Client: The target is an ABM domain-containing protein from Actinomycetes: MSNGQLDLVFRFRVKHGKLEQFQKAIDRILPVVEEKEPYVLEYNIYKNAEGVYTQHERYIDEDAMFRHLEVTAEGQKEWAEATEVEEVNVLGDASDRFWDLFGSPRTHAYSLFRNVKR

The starting binder is a nanobody, numbered sequentially along its chain: QVQLQESGGGLVQAGGSLRLSCAASGRTSSLFAMGWFRQAPGKEREFVATVWLSSDTIVYADFVKGRFTLSRDNAKNMVYLQMNSLKPEDTAVYYCGAITKVLGAFDAKKYPYWGQGTQVTVSS

This is the structural model for those sequences.
């Protein structure tokens, strides 16, 4: 039984001419996360001055991450068409199945080393 | 190591229906998704619909939503595309594709496995 928290932190750019599509994808996804996905604990999108985005997603566990992809699949399609992912950092212990589906040279594993909880 | 075979194409009048079938064989346990793409003369191969094989999650392109229905038969490794209310602009070669990874599931250029295609022609 896997109950470990899983975080994704990934960096991407929006493809030339695709900013409106990207914004619409976010507008489809975020209300679903907020209204229907209590197992998504954090969903934060950051942008720097050069137009590079870093997004942080926190899931109660790996099953929650897959559920999020399934529930928001149409928005994920529009997002995927509009973006170029440069790096994915997987924080927490993910299963062999996760790595079969997401493994790539740009996807990196990190296990928890130390933490402080409040 | 995955082979795909489409069938069910043909000539149909506008407003008519066709059902396309795709049979998968070989190492199908490694697949994440199977889907349908189409290519009209002079155009790029475009996404129509996909099903994610572990969850039966189905995603449609906006232009065919409501007219096309994707379904599958897990026991037979079959994926079907029911096409209703066909229009002349639906005329194309329809390809079944299969992919092992989540990323790229909507991008024809990322699919490693394809059938040979089946022609759909919709006359006015």
């Amino acid at each position: 039984m896997s109950n470990g928290q899983l975080d994704l932190v990934f960096r991407f750019r929006v493809k030339h001419g695709k900013l409106e599509q990207f914004q619409k994808a976010i507008d489809r996804i975020l209300p679903v996360v907020e209204e229907k996905e209590p197992y998504v604990l954090e969903y934060n999108i950051y942008k720097n001055a050069e137009g590079v985005y870093t997004q942080h997603e926190r899931y109660i566990d790996e099953d929650a991450m897959f559920r999020h992809l399934e529930v928001t699949a149409e928005g994920q399609k529009e997002w995927a068409e509009a973006t170029e992912v440069e790096e994915v950092n997987v924080l927490g212990d993910a299963s062999d199945r996760f790595w079969d589906l997401f493994g790539s040279p740009r996807t990196h594993a990190y296990s928890l080393f130390r933490n402080v909880k409040r | 190591q995955v082979q795909l075979q489409e069938s069910g194409g043909g000539l149909v009048q506008a407003g008519g229906s066709l059902r396309l079938s795709c049979a998968a064989s070989g190492r199908t346990s490694s697949l994440f998704a199977m889907g349908w793409f189409r290519q009209a003369p002079g155009k790029e191969r475009e996404f129509v619909a996909t099903v994610w094989l572990s969850s039966d999650t189905i995603v449609y392109a906006d232009f065919v939503k409501g007219r096309f229905t994707l379904s599958r038969d897990n026991a037979k490794n079959m994926v079907y595309l029911q096409m209703n209310s066909l229009k002349p602009e639906d005329t194309a070669v329809y390809y079944c594709g299969a992919i092992t990874k989540v990323l790229g599931a909507f991008d024809a250029k990322k699919y490693p496995y394809w059938g040979q295609g089946t022609q759909v022609t919709v006359s006015s």

Where does it sit?

Consultant: On a mostly helical surface, spanning target residues Leu69 to Ala80 and Arg97 to Ser104. CDR2 and nearby framework residues cover the first stretch, CDR1 meets the second, and CDR3 reaches both. Every structure and effect here comes from prediction, and none from a binding experiment.

Client: What does W52N do? The binder's Trp52, in CDR2, rests against target Leu69, Glu70 and Ala73.

Consultant: Predicted affinity decreases, and the mutant cannot be placed reliably. Asparagine is small and polar, so it probably cannot cover the helix as the broad indole ring does.

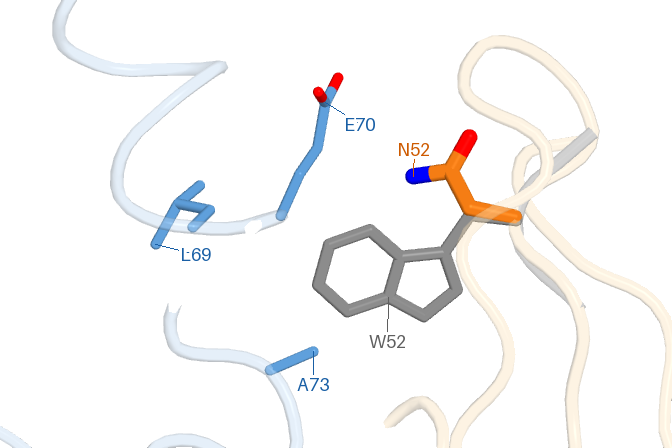
W52N overlaid on the parent pose near target Leu69, Glu70 and Ala73, with the old side chain gray, the new one orange and target residues blue. Only one of the repeated predictions is pictured each time, with dashes for its possible hydrogen bonds; the text counts only contacts that most of the models share.

Client: And F32Y/T57A? Phe32 in CDR1 lies against target Leu101, while Thr57 in CDR2 grazes target Glu70 and Ala73.

Consultant: This is expected to be a weaker binder, with an uncertain position. An added hydroxyl may suit the leucine contact poorly, but the pair leaves either change open to blame.

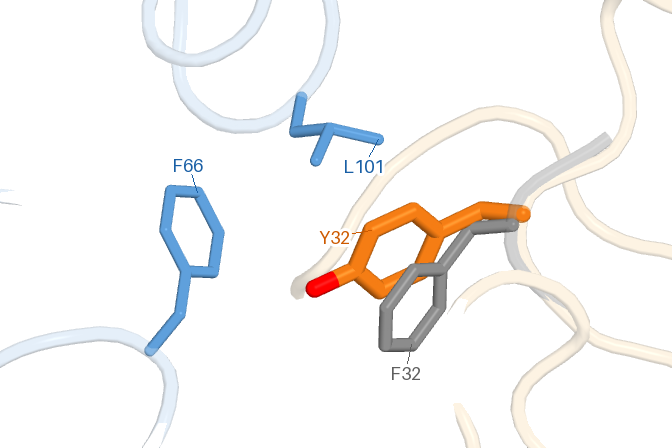
F32Y overlaid on the parent pose, with target Phe66 and Leu101.

Client: In CDR3, Lys101 hydrogen-bonds to the backbone of target Asp100 and Gly103 and touches target Leu101. What about K101P?

Consultant: Predicted affinity falls, and no dependable complex emerges. Proline cannot donate hydrogen bonds and constrains the loop, either of which could matter.

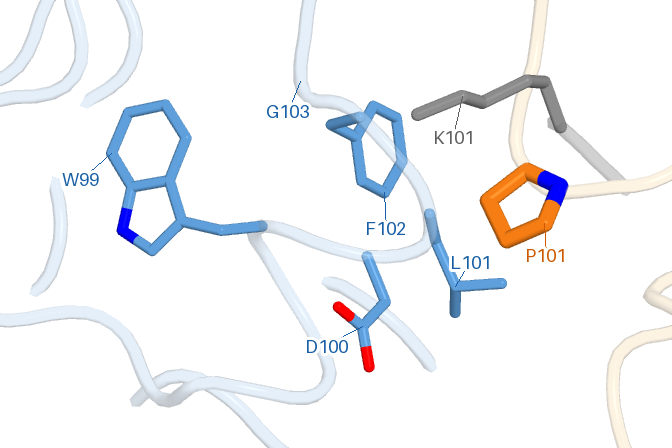
K101P overlaid on the parent pose, beside target Trp99 through Gly103.

Client: Its neighbor Val102 contacts target Leu101 and Phe102, with a backbone-to-backbone hydrogen bond to that leucine. How does V102Y fare?

Consultant: It is expected to be a much stronger binder. Tyrosine keeps the backbone bond and the contact with target Phe102, and now packs against target Leu69 in place of Leu101. Its longer ring appears to bridge hydrophobic residues from both stretches of the site. This mutant becomes the parent sequence, the basis for comparison.

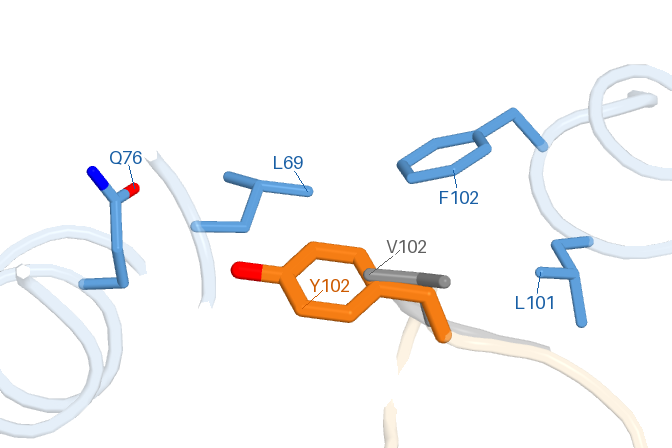
V102Y among target Leu69, Gln76, Leu101 and Phe102.

Client: What about F32S/S54L? Phe32 sits on target Leu101, and in this parent, Ser54 of CDR2 hydrogen-bonds to target Arg97.

Consultant: Predicted affinity drops sharply, leaving the binder's placement unresolved. Serine offers little hydrophobic surface, and leucine's side chain cannot hydrogen-bond to arginine, so both changes could contribute.

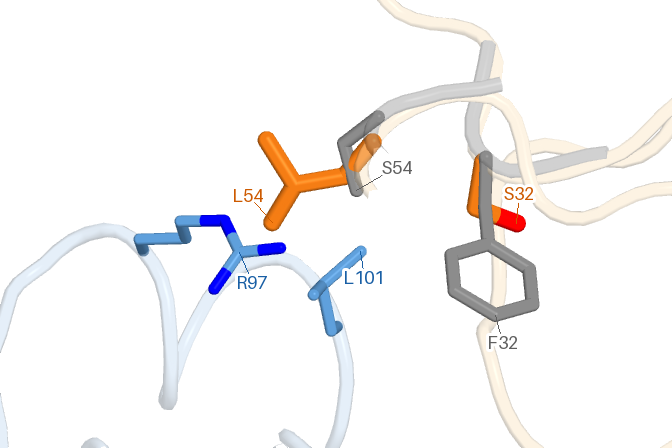
S54L and F32S overlaid on the parent pose, with target Arg97 and Leu101.

Client: M34I/S54E also replaces the serine bonded to target Arg97, along with a CDR1 methionine that makes no consistent target contact.

Consultant: Predicted affinity increases. Glu54 forms a salt bridge with target Arg97, while Ile34 stays out of contact. The charge pairing is the likelier explanation, though an indirect effect of isoleucine is possible. Both changes join the parent sequence.

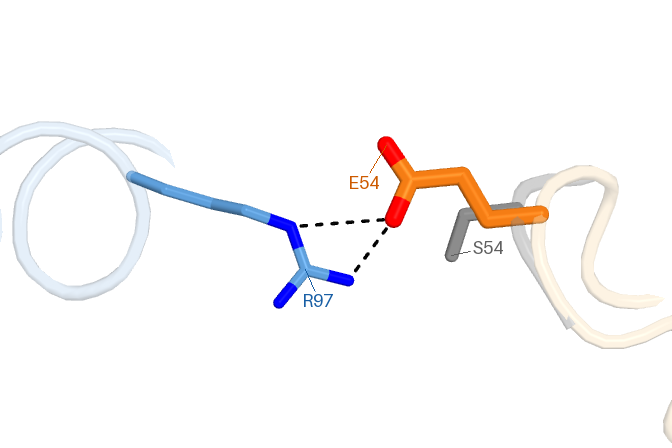
S54E beside target Arg97.

Client: Then E54Q/Y102I? That replaces the glutamate paired with target Arg97 and the tyrosine against target Leu69 and Phe102.

Consultant: A much weaker binder is expected, and its orientation is unclear. Glutamine lacks the charge and isoleucine lacks the ring's reach; their effects cannot be separated here.

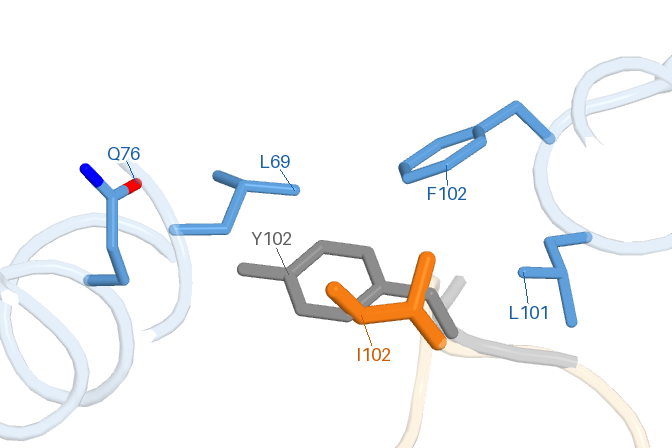
Y102I overlaid on the parent pose, among target Leu69, Gln76, Leu101 and Phe102.

Client: T100K/K110G lies in CDR3. Thr100 only brushes target Asp100 and Leu101, and Lys110 has no persistent contact.

Consultant: This mutant is expected to be a stronger binder. Lys100 just skims target Leu101 and Gly110 makes no steady contact, so the contacts do not explain the gain. Loop shape or charge placement might. The parent sequence takes on both changes.

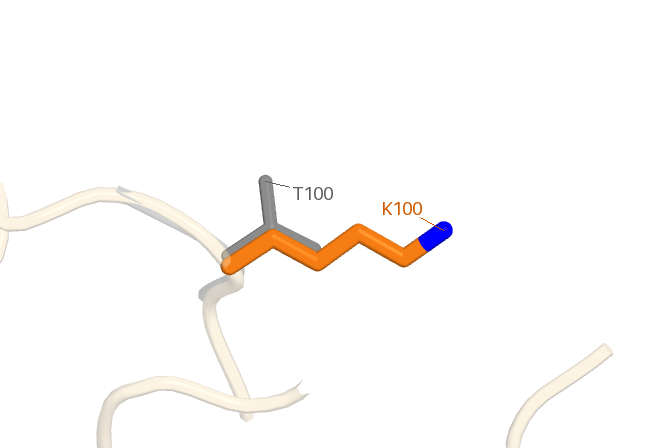
T100K, with no target residue near enough to be drawn.

Client: Phe106 in CDR3 leans on target Lys77. What happens with F106L?

Consultant: There is a large decrease in predicted affinity, with no trustworthy binding geometry. Leucine is still hydrophobic, which suggests that the ring's size or flat face matters. An aromatic ring can lie along lysine's hydrocarbon stem and interact with its charge.

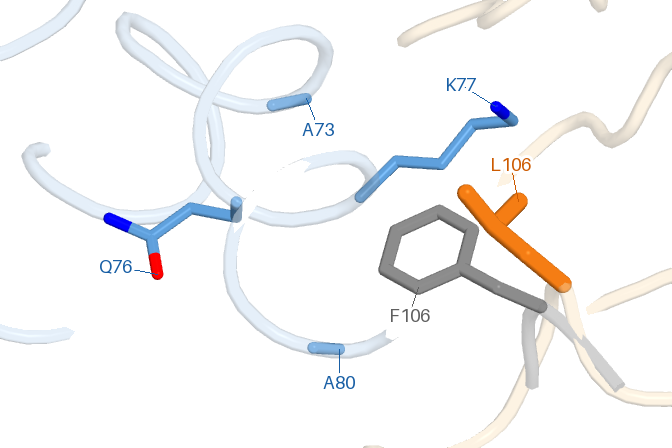
F106L overlaid on the parent pose, near target Ala73, Gln76, Lys77 and Ala80.

Client: How about F32R/T57S, changing the ring on target Leu101 and the threonine at the fringe of target Glu70 and Ala73?

Consultant: It is expected to be a far weaker binder, and where it sits is uncertain. Putting a charge against leucine, near target Arg97, seems more disruptive than trimming a peripheral threonine, but neither change is isolated.

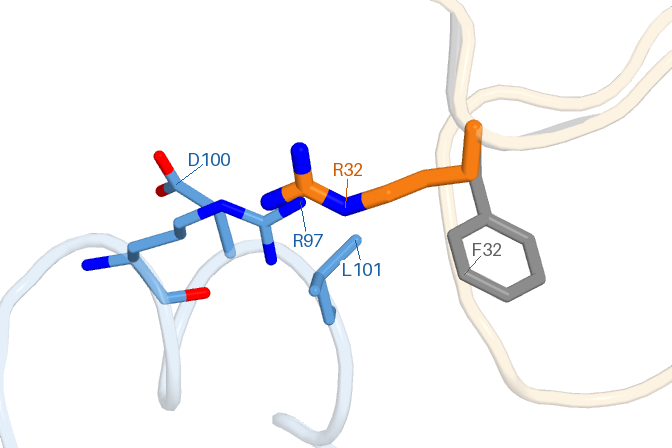
F32R overlaid on the parent pose, with target Arg97, Asp100 and Leu101.

Client: And K101Y/L103K? Lys101 bonds to the backbone of target Asp100 and Gly103, and the binder's Leu103, also in CDR3, now touches target Phe102.

Consultant: Predicted affinity falls steeply, and the new contacts cannot be trusted. The pair removes an amino group suited to backbone carbonyls and brings a charge to a hydrophobic contact. Either could be costly.

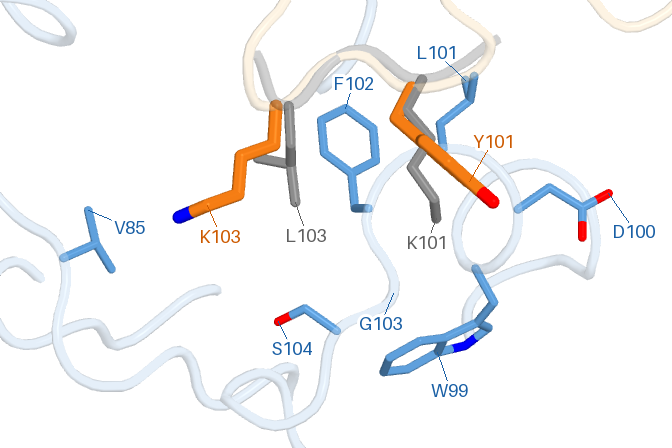
K101Y and L103K near target Val85 and Trp99 through Ser104.

Client: W52H/F106Q swaps the tryptophan over target Leu69, Glu70 and Ala73 and the phenylalanine on target Lys77.

Consultant: Expect a much weaker binder, without a well-defined pose. Both replacements are smaller and more polar, probably leaving the helix less well covered. That fits the earlier single changes at these positions.

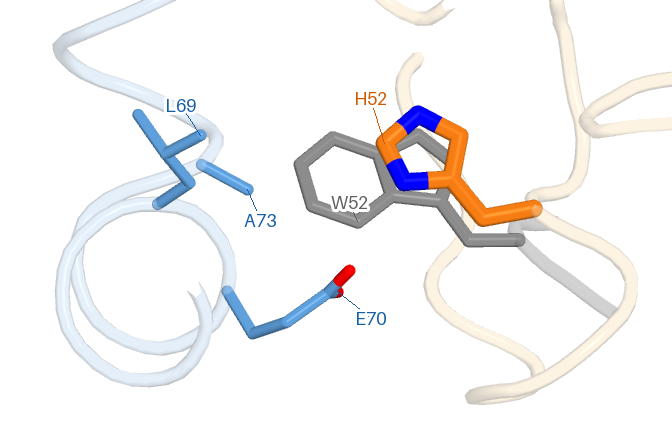
W52H beside target Leu69, Glu70 and Ala73.

Client: What of E54D/F106M, at the salt bridge to target Arg97 and the contact with target Lys77?

Consultant: Predicted affinity decreases greatly, and the arrangement of the complex is in doubt. Aspartate keeps the charge but has less reach, while methionine has no ring. Losing Phe106 could be enough, so this does not rule aspartate out.

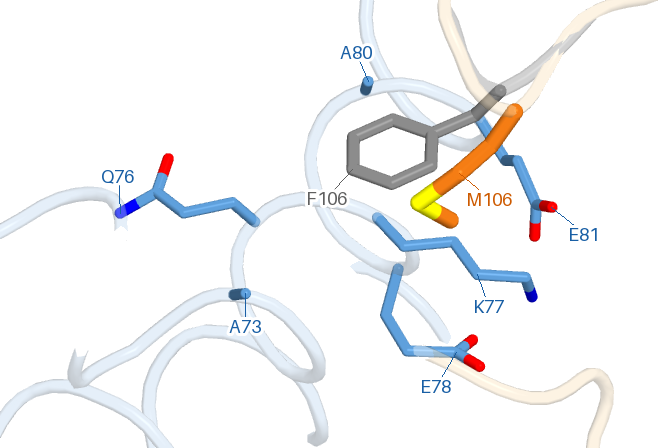
F106M overlaid on the parent pose, near target Ala73, Lys77, Ala80 and Glu81.

Client: Y102K/F106P changes two CDR3 rings, one against target Leu69 and Phe102, the other against target Lys77. What follows?

Consultant: A far weaker binder is expected, with no settled placement. Lysine brings charge to a hydrophobic patch, and proline gives up the aromatic face and may distort the loop. Their shares are unknown.

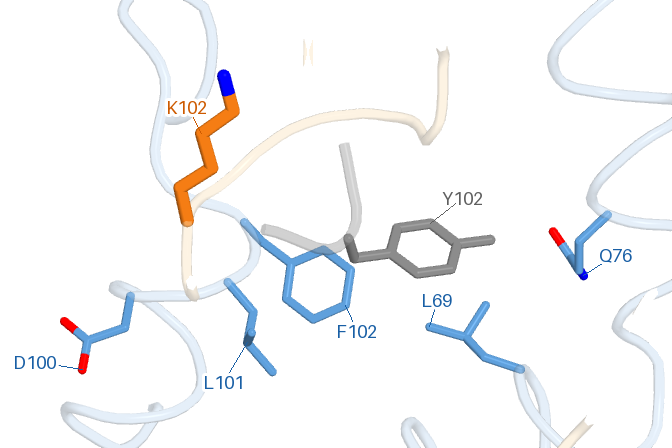
Y102K overlaid on the parent pose, near target Leu69, Leu101 and Phe102.

Client: What about Y102W alone? The tyrosine spans target Leu69 and Phe102 and shares a backbone bond with target Leu101.

Consultant: Predicted affinity decreases. Tryptophan retains all those contacts, so they do not account for the loss. Perhaps its bulkier ring fits less comfortably, or tyrosine's hydroxyl contributes.

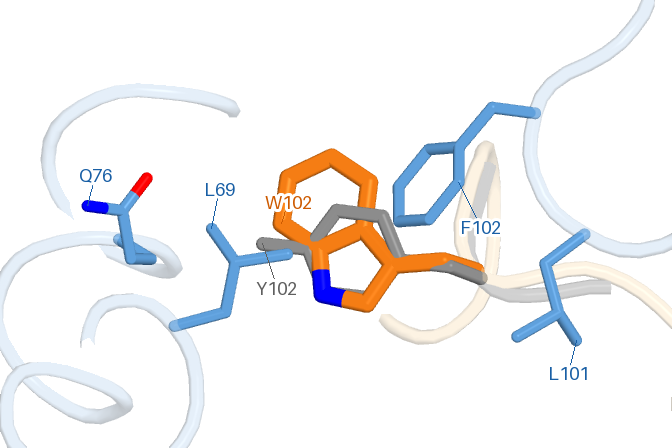
Y102W among target Leu69, Gln76, Leu101 and Phe102.

Client: And F32L/K101R? The old residues provide the packing on target Leu101 and the bonds to the backbone of target Asp100 and Gly103.

Consultant: This is expected to be a much weaker binder, with an unreliable pose. One change preserves hydrophobicity and the other charge, so shape probably matters at one position at least.

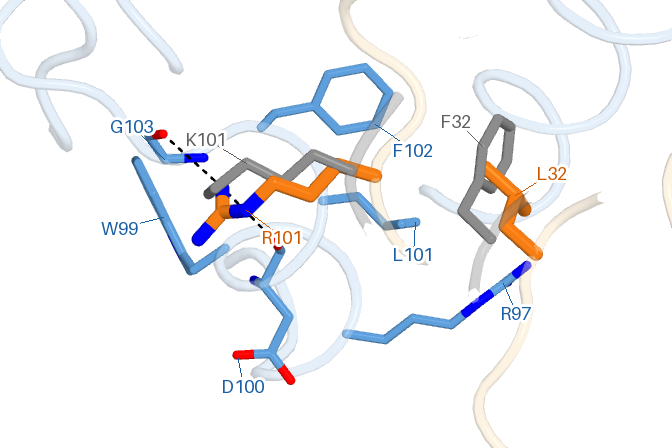
K101R and F32L, with target Arg97 and Trp99 through Gly103.

Client: What does F32Y do by itself, at that same contact with target Leu101?

Consultant: Predicted affinity drops substantially. Tyr32 still rests on the target leucine, so no lost contact explains it. The only addition is a hydroxyl, which may crowd the site or be buried without a partner.

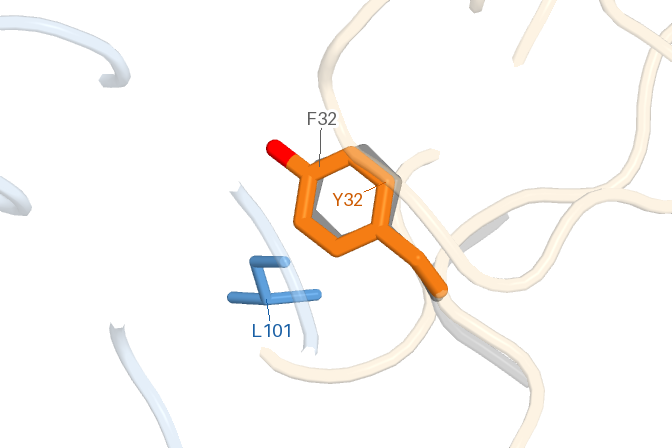
F32Y beside target Leu101.

Client: E54A/Y102V replaces the partner of target Arg97 and restores the starting valine where tyrosine meets target Leu69 and Phe102. How does it compare?

Consultant: It is expected to be a far weaker binder. Ala54 scarcely reaches target Arg97. Val102 keeps the backbone bond and touches target Phe102 but misses target Leu69. The binder's Lys101 regains contact with target Leu101, while its Leu103 loses target Phe102. Giving up tyrosine probably matters, given the earlier single change, and the missing salt bridge may add to the loss.

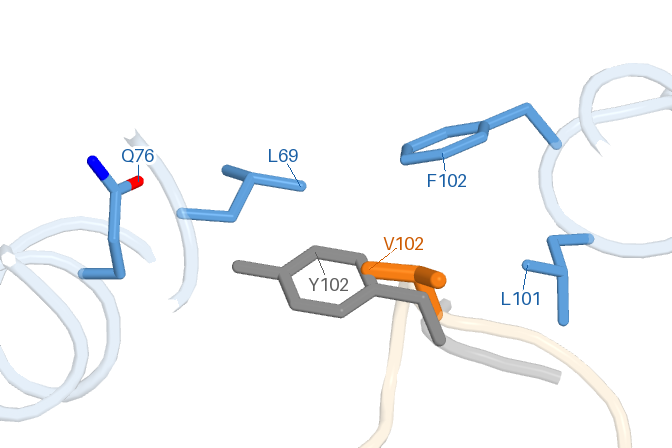
Y102V among target Leu69, Gln76, Leu101 and Phe102.

Client: Which design comes out best overall?

Consultant: The one carrying M34I/S54E/T100K/V102Y/K110G. It is expected to be a much stronger binder than the start, and its interface is predicted with confidence.

Its sequence is: QVQLQESGGGLVQAGGSLRLSCAASGRTSSLFAIGWFRQAPGKEREFVATVWLESDTIVYADFVKGRFTLSRDNAKNMVYLQMNSLKPEDTAVYYCGAIKKYLGAFDAKGYPYWGQGTQVTVSS

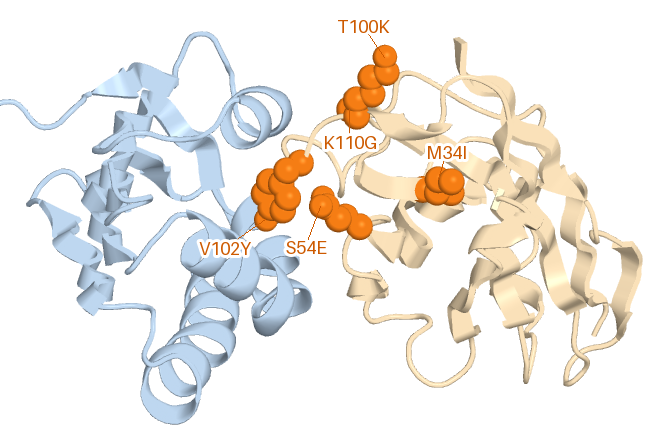
The whole final complex, with the target pale blue, the binder pale orange and side chains that differ from the start as orange spheres.

Client: So what does this target want from a binder?

Consultant: The predictions favor well-fitted aromatic rings: binder Tyr102 across target Leu69 and Phe102, Phe32 on target Leu101, Trp52 over target Leu69, Glu70 and Ala73, and Phe106 on target Lys77. A single change supports each of these choices.

For polar contacts, they favor binder Lys101 reaching the backbone of target Asp100 and Gly103, and a backbone bond from position 102 to target Leu101. Glu54 opposite target Arg97 and a hydrophobic Leu103 beside target Phe102 also appear favored, though both change only in pairs.

The binder's Phe47, Ser55 and Val59 add packing along the helix, and its Lys65 pairs with target Glu74. That lysine also lies near target Arg28, and binder Asp62 near target Glu78, but no mutant probes these like-charge encounters.

The predictions argue against shrinking the rings or putting proline at binder position 101. They also discourage assuming that a similar side chain will do: tyrosine at 32, tryptophan at 102 and leucine at 106 each lower predicted affinity.